Scientist: The target is a phosphopantetheine-binding protein from Gammaproteobacteria.

Target sequence: MTTEHSQSRPLTLERMRLDIAAILGESPDQLENDDNLLDWGLDSMRIFNLSVEWNKTGLELRFADLAETPTLDGWWQQVQRQQSGV

Starting binder: SIEFAEAISRVLRKHGVDTEAPDMQSVVRAAAGYAQQARAVGLGDPRAGKAVEDALKLVRLYLKRERGVGTDEAERIVEEIRRELYRLLA

Co-folded model of the target and the binder:
Amino acid sequence: MTTEHSQSRPLTLERMRLDIAAILGESPDQLENDDNLLDWGLDSMRIFNLSVEWNKTGLELRFADLAETPTLDGWWQQVQRQQSGV
Amino acid sequence: SIEFAEAISRVLRKHGVDTEAPDMQSVVRAAAGYAQQARAVGLGDPRAGKAVEDALKLVRLYLKRERGVGTDEAERIVEEIRRELYRLLA
């Protein structure tokens, strides 16, 4: 972390899991990383709204990319690429 | 971006999709927001095409997963929306 304040803290896998689980009304422990999130009920607007929220940290997640691989694993890979400077 | 939302809704109504449903109205508003981003950067910028594709993917997912529209019909609707969006952006 290059700053002592939390405004630019990287998004973590566990934060993403918590955010998804909260939207679905499920325990985070019930989500497997390779579960199809659409089948869990994460509809198009929920995915869009998550992208908006997560992009506040400086990410450029695009709805089309998230919708193509709708799993926590797939989304985490996209986040990691952007936060690692790719 | 009322212009984009009206165009998207018109195509959806033409194909029998209920445009009064609150979830549909939210999808249309979000898709229109992407179209407005495309207008803001202009068609000469590669980001314009990406923004249009974001709008179309959002509508496509809604139609297929949330309204049960078959793949062939969803693609016909989306292609008509694409044509309308580019007409407005030109």

All structures and binding outcomes here are predictions from modeled target–binder complexes, not measurements.

What does p.Tyr34Ile + p.Asp54Gln do to the starting binder, our first reference?

Colleague: Binder Tyr34, in helix 2, rests against target Phe48 and Phe63. Binder Asp54, in helix 3, forms a salt bridge with target Arg62 and a hydrogen bond to the Ala64 backbone. Predicted affinity decreases, and the reference stays. No reliable pose emerges; losing the aromatic ring, the negative charge or both could be responsible.

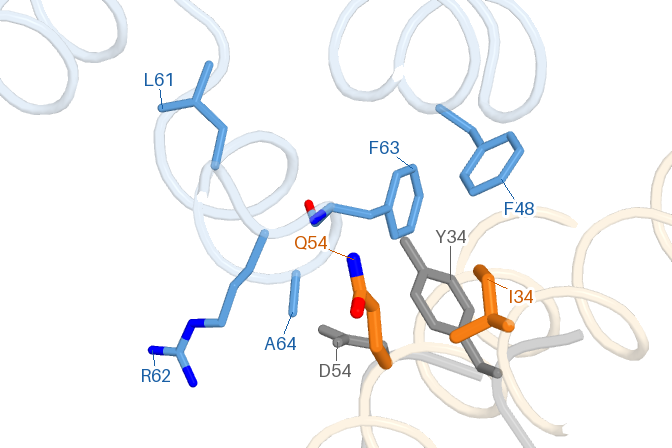
The mutations p.Tyr34Ile + p.Asp54Gln near target Phe48, Arg62, Phe63 and Ala64, with old side chains gray, new ones orange and target residues blue. Dashes in these pictures mark polar contacts in a single prediction; the text goes by what most predictions agree on, which may be fewer bonds.

Scientist: How about p.Val27Lys + p.Leu58Asp?

Colleague: Binder Val27, in helix 2, touches target Met45, while Leu58, in helix 3, meets target Ser44 and Phe63. This design is predicted to bind more weakly. Its placement is uncertain, but both mutations put charges where nonpolar side chains sit, and burying a charge is usually costly.

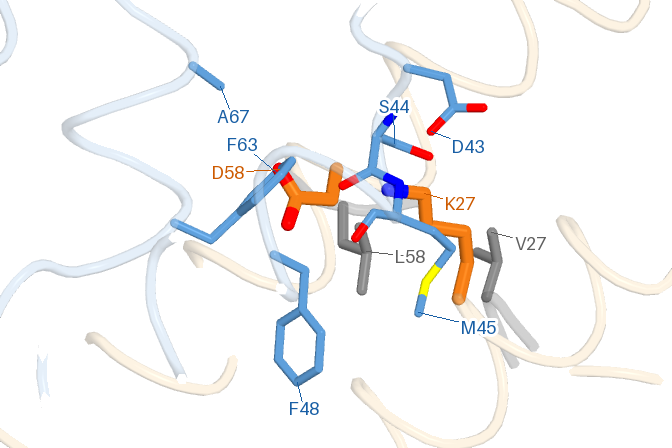
The p.Val27Lys + p.Leu58Asp design overlaid on the reference pose, by target Ser44, Met45 and Phe63.

Scientist: And p.Arg65His?

Colleague: From helix 3, binder Arg65 lies against target Leu38 and forms a salt bridge with Asp39. The mutation is expected to reduce affinity. There is no dependable pose to inspect. Histidine is shorter and mostly neutral, so this reference may rely on arginine's reach or charge.

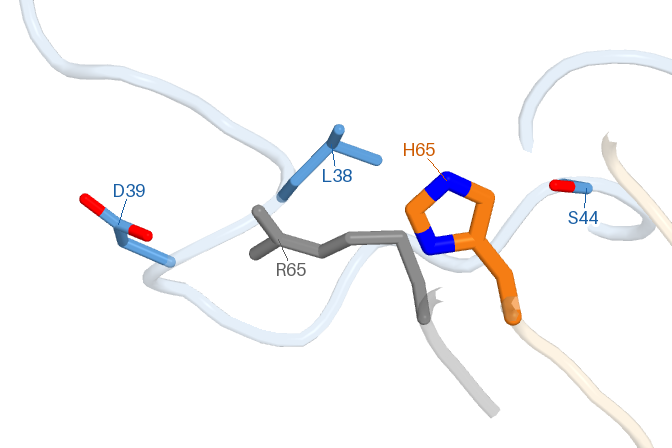
The p.Arg65His site with target Leu38, Asp39 and Ser44.

Scientist: What happens with p.Tyr62His?

Colleague: Binder Tyr62, also in helix 3, only grazes target Ser44. Predicted affinity increases greatly, and this design becomes the reference. His62 hydrogen-bonds to that serine, while binder Glu66 gives up its hydrogen bonds to it. Binder Lys50 also gains packing against target Arg62. The smaller ring probably places a polar atom where the serine can use it.

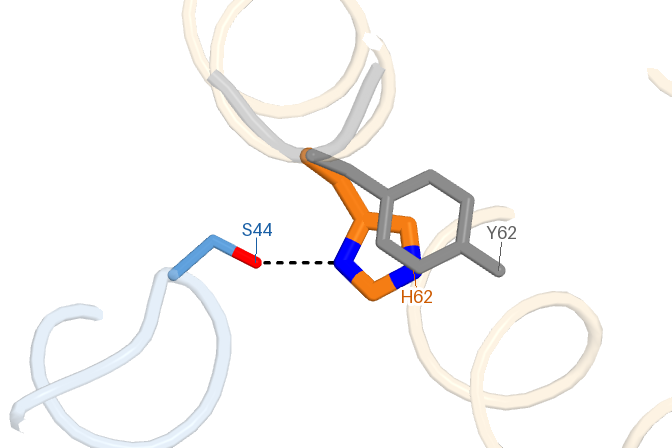
The p.Tyr62His site beside target Ser44.

Scientist: With His62 carried forward, what does p.Lys57Asn + p.Leu58Tyr do?

Colleague: Binder Lys57, in helix 3, lies along target Phe63, Ala64 and Ala67 and pairs with Glu68. In this reference, binder Leu58 touches target Phe48 as well as Ser44 and Phe63. Predicted binding is sharply reduced, and the design has no trustworthy pose. Tyrosine may crowd the leucine's space, or asparagine may forfeit the lysine's contacts; the effects cannot be separated.

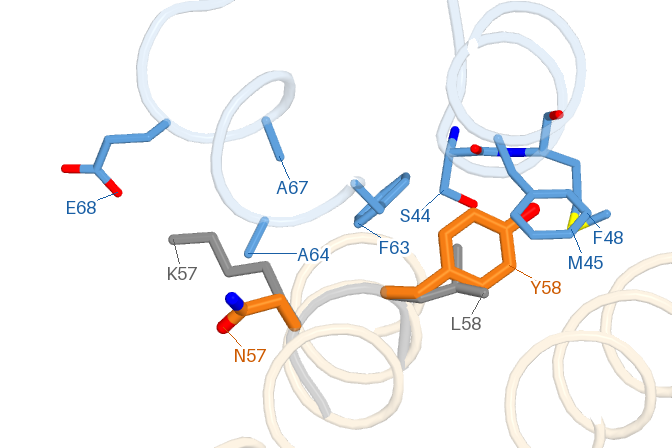
The p.Lys57Asn + p.Leu58Tyr design overlaid on the reference pose, by target Phe48, Phe63, Ala64 and Glu68.

Scientist: What about p.Tyr34Ala?

Colleague: The binder's tyrosine ring contacts target Phe48 and Phe63. Replacing it is predicted to destabilize the complex severely. Although the new arrangement is unresolved, a methyl group could hardly cover both phenylalanines. As a lone mutation, this suggests that the large side chain at position 34 matters in its own right.

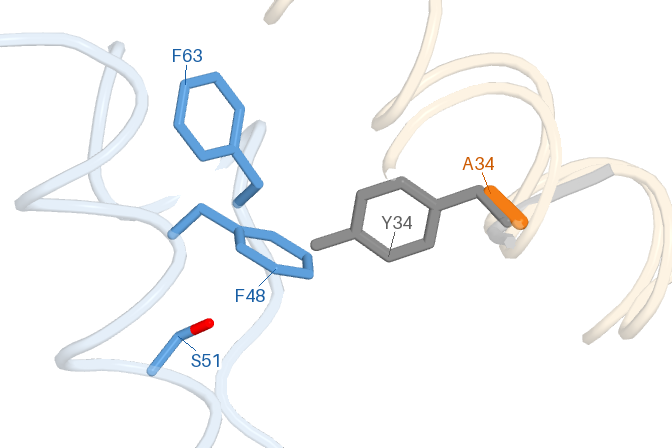
The p.Tyr34Ala design overlaid on the reference pose, with target Phe48, Ser51 and Phe63.

Scientist: How does p.Glu53Trp fare?

Colleague: Binder Glu53, in helix 3, makes only glancing contact with target Arg62. The design is predicted to bind far more weakly. Tryptophan merely brushes target Arg62 and Ala64, so the contacts do not explain the drop. Removing a negative charge near the arginine is one possible cause.

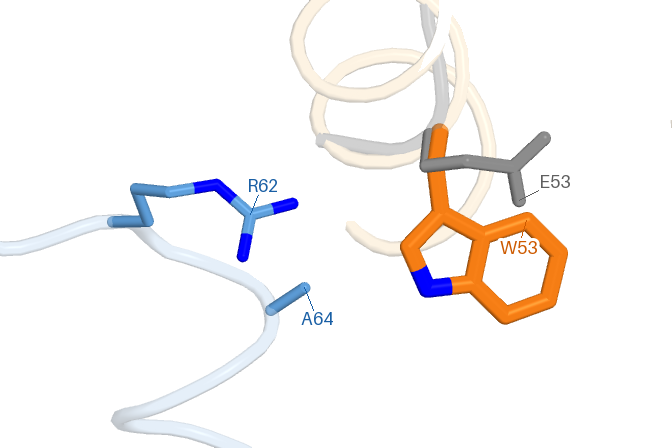
The p.Glu53Trp site near target Arg62 and Ala64.

Scientist: And p.Glu53Asp + p.Leu58Pro?

Colleague: Binder Glu53 sits at the fringe of target Arg62, and binder Leu58 nestles against target Ser44, Phe48 and Phe63. Predicted affinity decreases steeply, with no settled pose. Proline lacks a backbone amide hydrogen and may distort helix 3, though shortening the acid at position 53 could also contribute.

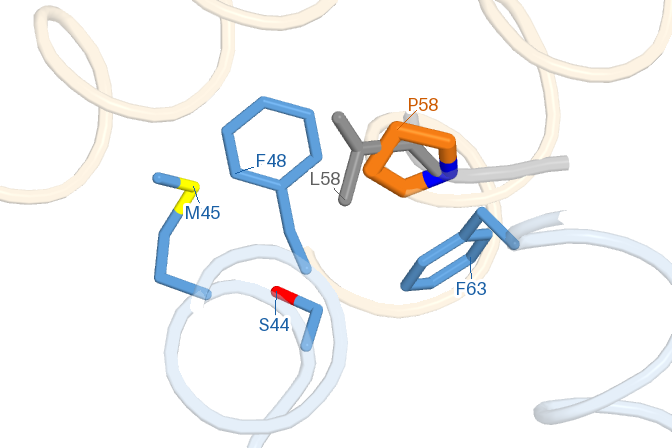
The p.Leu58Pro mutation overlaid on the reference pose, by target Ser44, Phe48 and Phe63.

Scientist: What does p.Asp54Glu do?

Colleague: Binder Asp54 pairs with target Arg62 and accepts a hydrogen bond from the Ala64 backbone. The mutation is expected to reduce affinity substantially. Glu54 keeps those interactions and even adds a hydrogen bond to the target's Phe63 backbone. However, binder Tyr34 loses target Phe63, and binder Lys50 loses its packing and backbone hydrogen bond with target Arg62. The extra methylene may shift the binder, gaining local contacts at the expense of others.

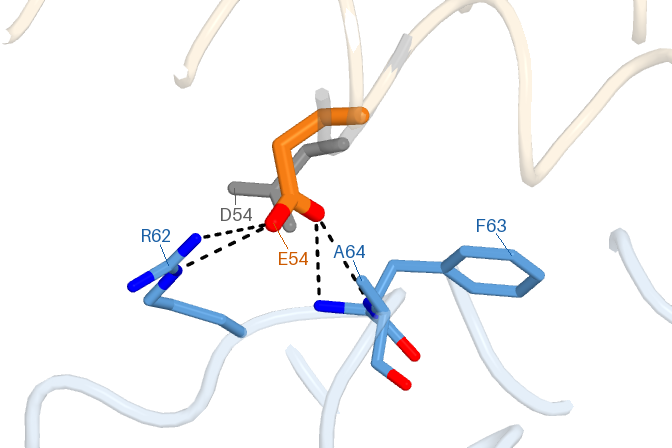
The p.Asp54Glu site with target Arg62, Phe63 and Ala64.

Scientist: How about p.Lys50Arg + p.Arg65Lys?

Colleague: Binder Lys50, in helix 3, leans on target Arg62 and hydrogen-bonds to it through the backbone. Binder Arg65 engages target Leu38 and Asp39. Predicted binding is greatly reduced. Arg50 retains the lysine's contacts, but Lys65 loses the salt bridge and scarcely reaches Leu38. That loss may matter, as may a bulkier positive group beside target Arg62. Conserving charge does not guarantee the same fit.

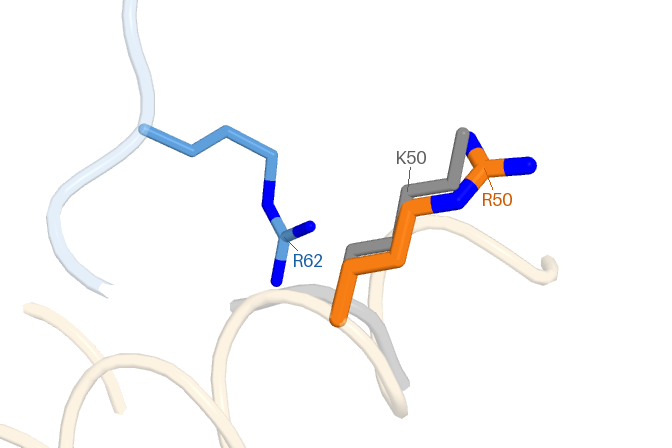
The p.Lys50Arg site beside target Arg62.

Scientist: What happens with p.Lys50Asp + p.Lys57Thr?

Colleague: Binder Lys50 adjoins target Arg62, while binder Lys57 spans target Phe63, Ala64 and Ala67 and pairs with Glu68. The design is predicted to bind more tightly and becomes the reference. Asp50 keeps the existing contacts and adds a salt bridge to Arg62. Thr57 still touches Phe63 and Ala64 but loses Ala67 and Glu68, and binder Asp54 gains contact with target Phe63. Turning repulsion into attraction at position 50 is a plausible reason, although neither mutation is assessed alone.

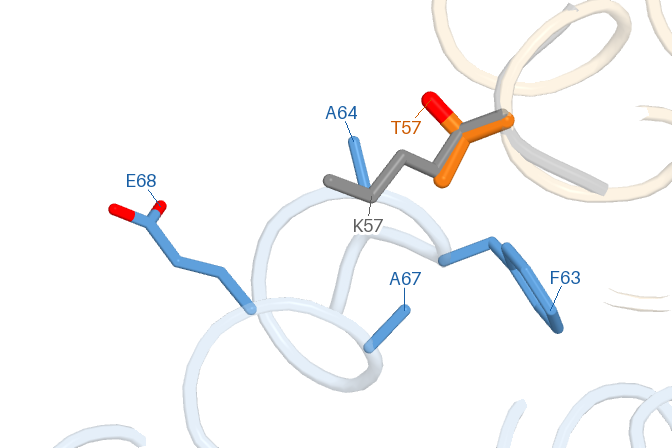
The p.Lys57Thr site with target Phe63, Ala64, Ala67 and Glu68.

Scientist: The reference now carries Asp50, Thr57 and His62. What does p.Leu58Lys do?

Colleague: Here binder Leu58 sits against target Ser44 and Phe63. The mutation is predicted to destabilize the complex markedly. The binder cannot be placed reliably, but lysine probably pays heavily to shed water in this largely nonpolar spot.

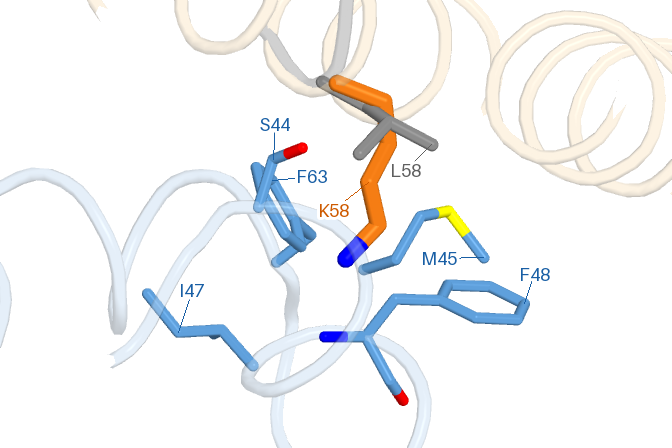
The p.Leu58Lys design overlaid on the reference pose, by target Ser44, Ile47, Phe48 and Phe63.

Scientist: And p.Arg65His + p.Glu66Asp?

Colleague: Binder Arg65 contacts target Leu38 and Asp39, and its helix 3 neighbor Glu66 lies against target Asp43, a like charge. Predicted binding is essentially unchanged, so the reference stays. His65 loses the salt bridge but touches Leu38 and hydrogen-bonds to its backbone. Asp66 remains near Asp43 and hydrogen-bonds to the side chain and backbone of target Ser44, while binder Leu58 regains target Phe48. These gains and losses may be minor or may cancel.

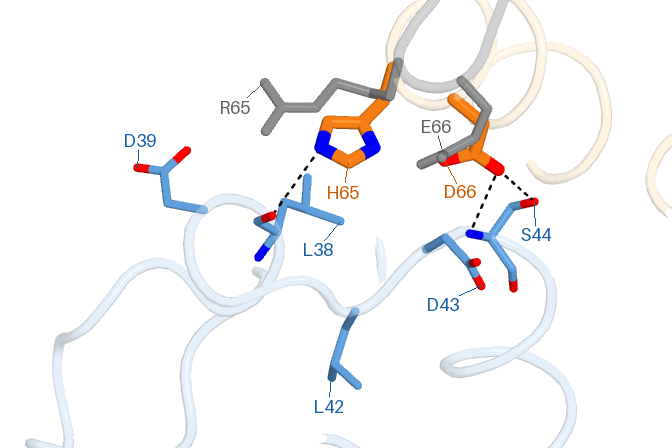
The p.Arg65His + p.Glu66Asp sites with target Leu38, Asp39, Asp43 and Ser44.

Scientist: How does p.Ser26Leu fare?

Colleague: Binder Ser26, in helix 2, touches target Met45. Predicted affinity stays about level, and the mutation is not kept. Leucine meets the same methionine and finds no new partner, so extra nonpolar bulk seems to offer little here.

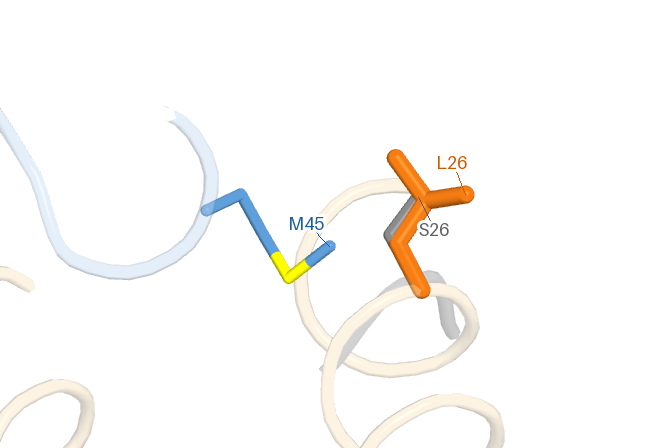
The p.Ser26Leu site beside target Met45.

Scientist: What about p.Arg65His alone in this reference?

Colleague: Binder Arg65 again rests on target Leu38 and pairs with Asp39. This time, predicted binding is about the same, and the reference stands. His65 only skims Leu38, the salt bridge disappears, and binder His62 loses its hydrogen bond to target Ser44. Since this mutation lowers predicted affinity in the starting binder, the mutations adopted since may make the arginine less necessary.

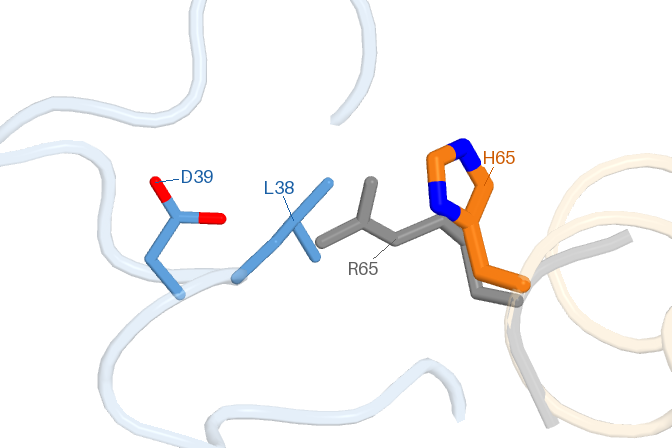
The p.Arg65His site with target Leu38 and Asp39.

Scientist: And p.Glu66Asp alone?

Colleague: Binder Glu66 abuts the negatively charged target Asp43. The mutation is expected to leave affinity much as it is, so glutamate stays. Asp66 hydrogen-bonds to target Ser44, and binder Leu58 picks up target Phe48, but the like charges remain close. The new hydrogen bonds may do little more than replace bonds to water.

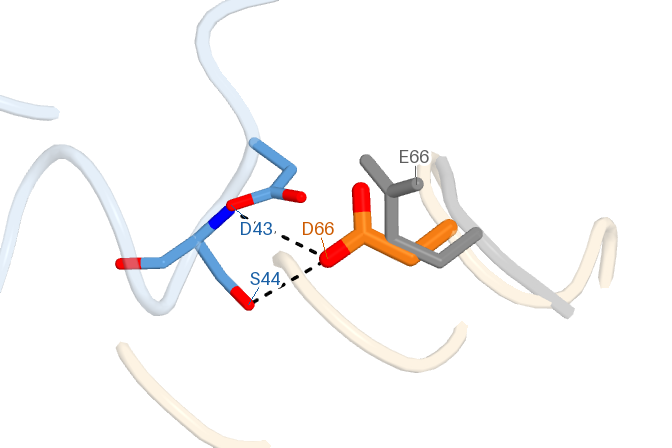
The p.Glu66Asp site with target Asp43 and Ser44.

Scientist: What does p.Leu58Glu + p.Glu66Met do?

Colleague: Binder Leu58 contacts target Ser44 and Phe63, and binder Glu66 neighbors target Asp43. Predicted affinity decreases drastically, leaving no credible pose. Methionine would remove the repulsion, but a charge at position 58 probably costs more. That fits the lysine result there, without excluding a penalty from methionine.

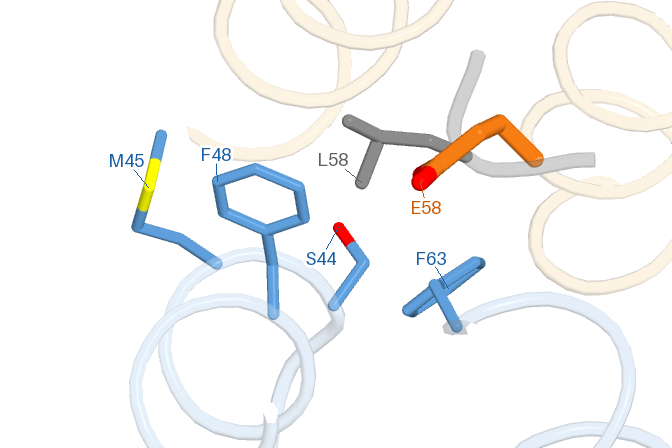
The p.Leu58Glu site with target Ser44, Met45, Phe48 and Phe63.

Scientist: How about p.Arg65Tyr + p.Glu66Gly?

Colleague: Binder Arg65 meets target Leu38 and Asp39, while binder Glu66 touches target Asp43. The design is predicted to bind more weakly. Tyr65 keeps Leu38 without the salt bridge, Gly66 makes no lasting target contact, and binder His62 loses its hydrogen bond to target Ser44. Those polar interactions also vanish with p.Arg65His at little predicted cost, so tyrosine's bulk, lost packing at position 66 or glycine loosening the helix may be responsible.

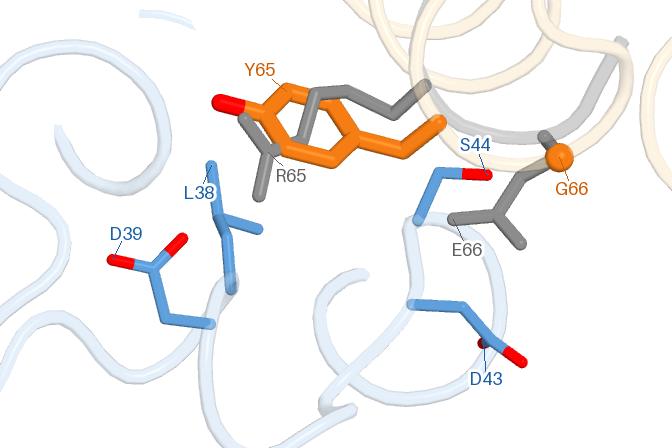
The p.Arg65Tyr + p.Glu66Gly sites with target Leu38, Asp39, Asp43 and Ser44.

Scientist: Which design ranks best overall?

Colleague: The one carrying p.Lys50Asp + p.Lys57Thr + p.Tyr62His. It is predicted to bind far more tightly than the starting binder, with a confidently modeled interface.

Its sequence: SIEFAEAISRVLRKHGVDTEAPDMQSVVRAAAGYAQQARAVGLGDPRAGDAVEDALTLVRLHLKRERGVGTDEAERIVEEIRRELYRLLA

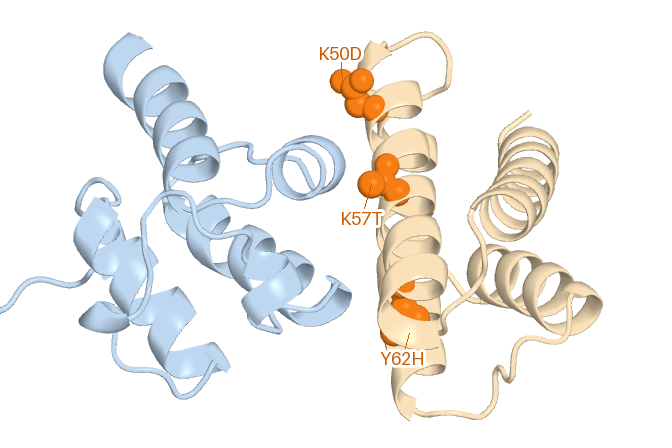
The whole final complex, with the target pale blue, the binder pale orange and the side chains of p.Lys50Asp + p.Lys57Thr + p.Tyr62His as orange spheres.

Scientist: So what does this target want from a binder?

Colleague: The predictions favor a nonpolar center with well-fitted polar groups around it. Aromatic Tyr34 on the binder covers target Phe48 and Phe63, and binder Leu58 and Leu61 meet target Ser44 and Phe63. Binder Ser26, Val27 and Ala30 lie against target Met45. Ala30 and Leu61 are never varied, so only their contacts support them.

Around target Arg62, the predictions favor acidic binder residues: aspartate at 54, glutamate at 53, and aspartate at 50 together with threonine at 57. Near target Ser44, they strongly prefer histidine to tyrosine at binder position 62. The best design tolerates leucine at 26, histidine at 65 and aspartate at 66, without predicted gain.

They argue against trimming Tyr34, lengthening Asp54, putting tryptophan at 53, pairing Arg50 with Lys65, or pairing Tyr65 with Gly66. Every design that replaces Leu58, whether with a charge, tyrosine or proline, has lower predicted affinity, although only lysine is assessed alone.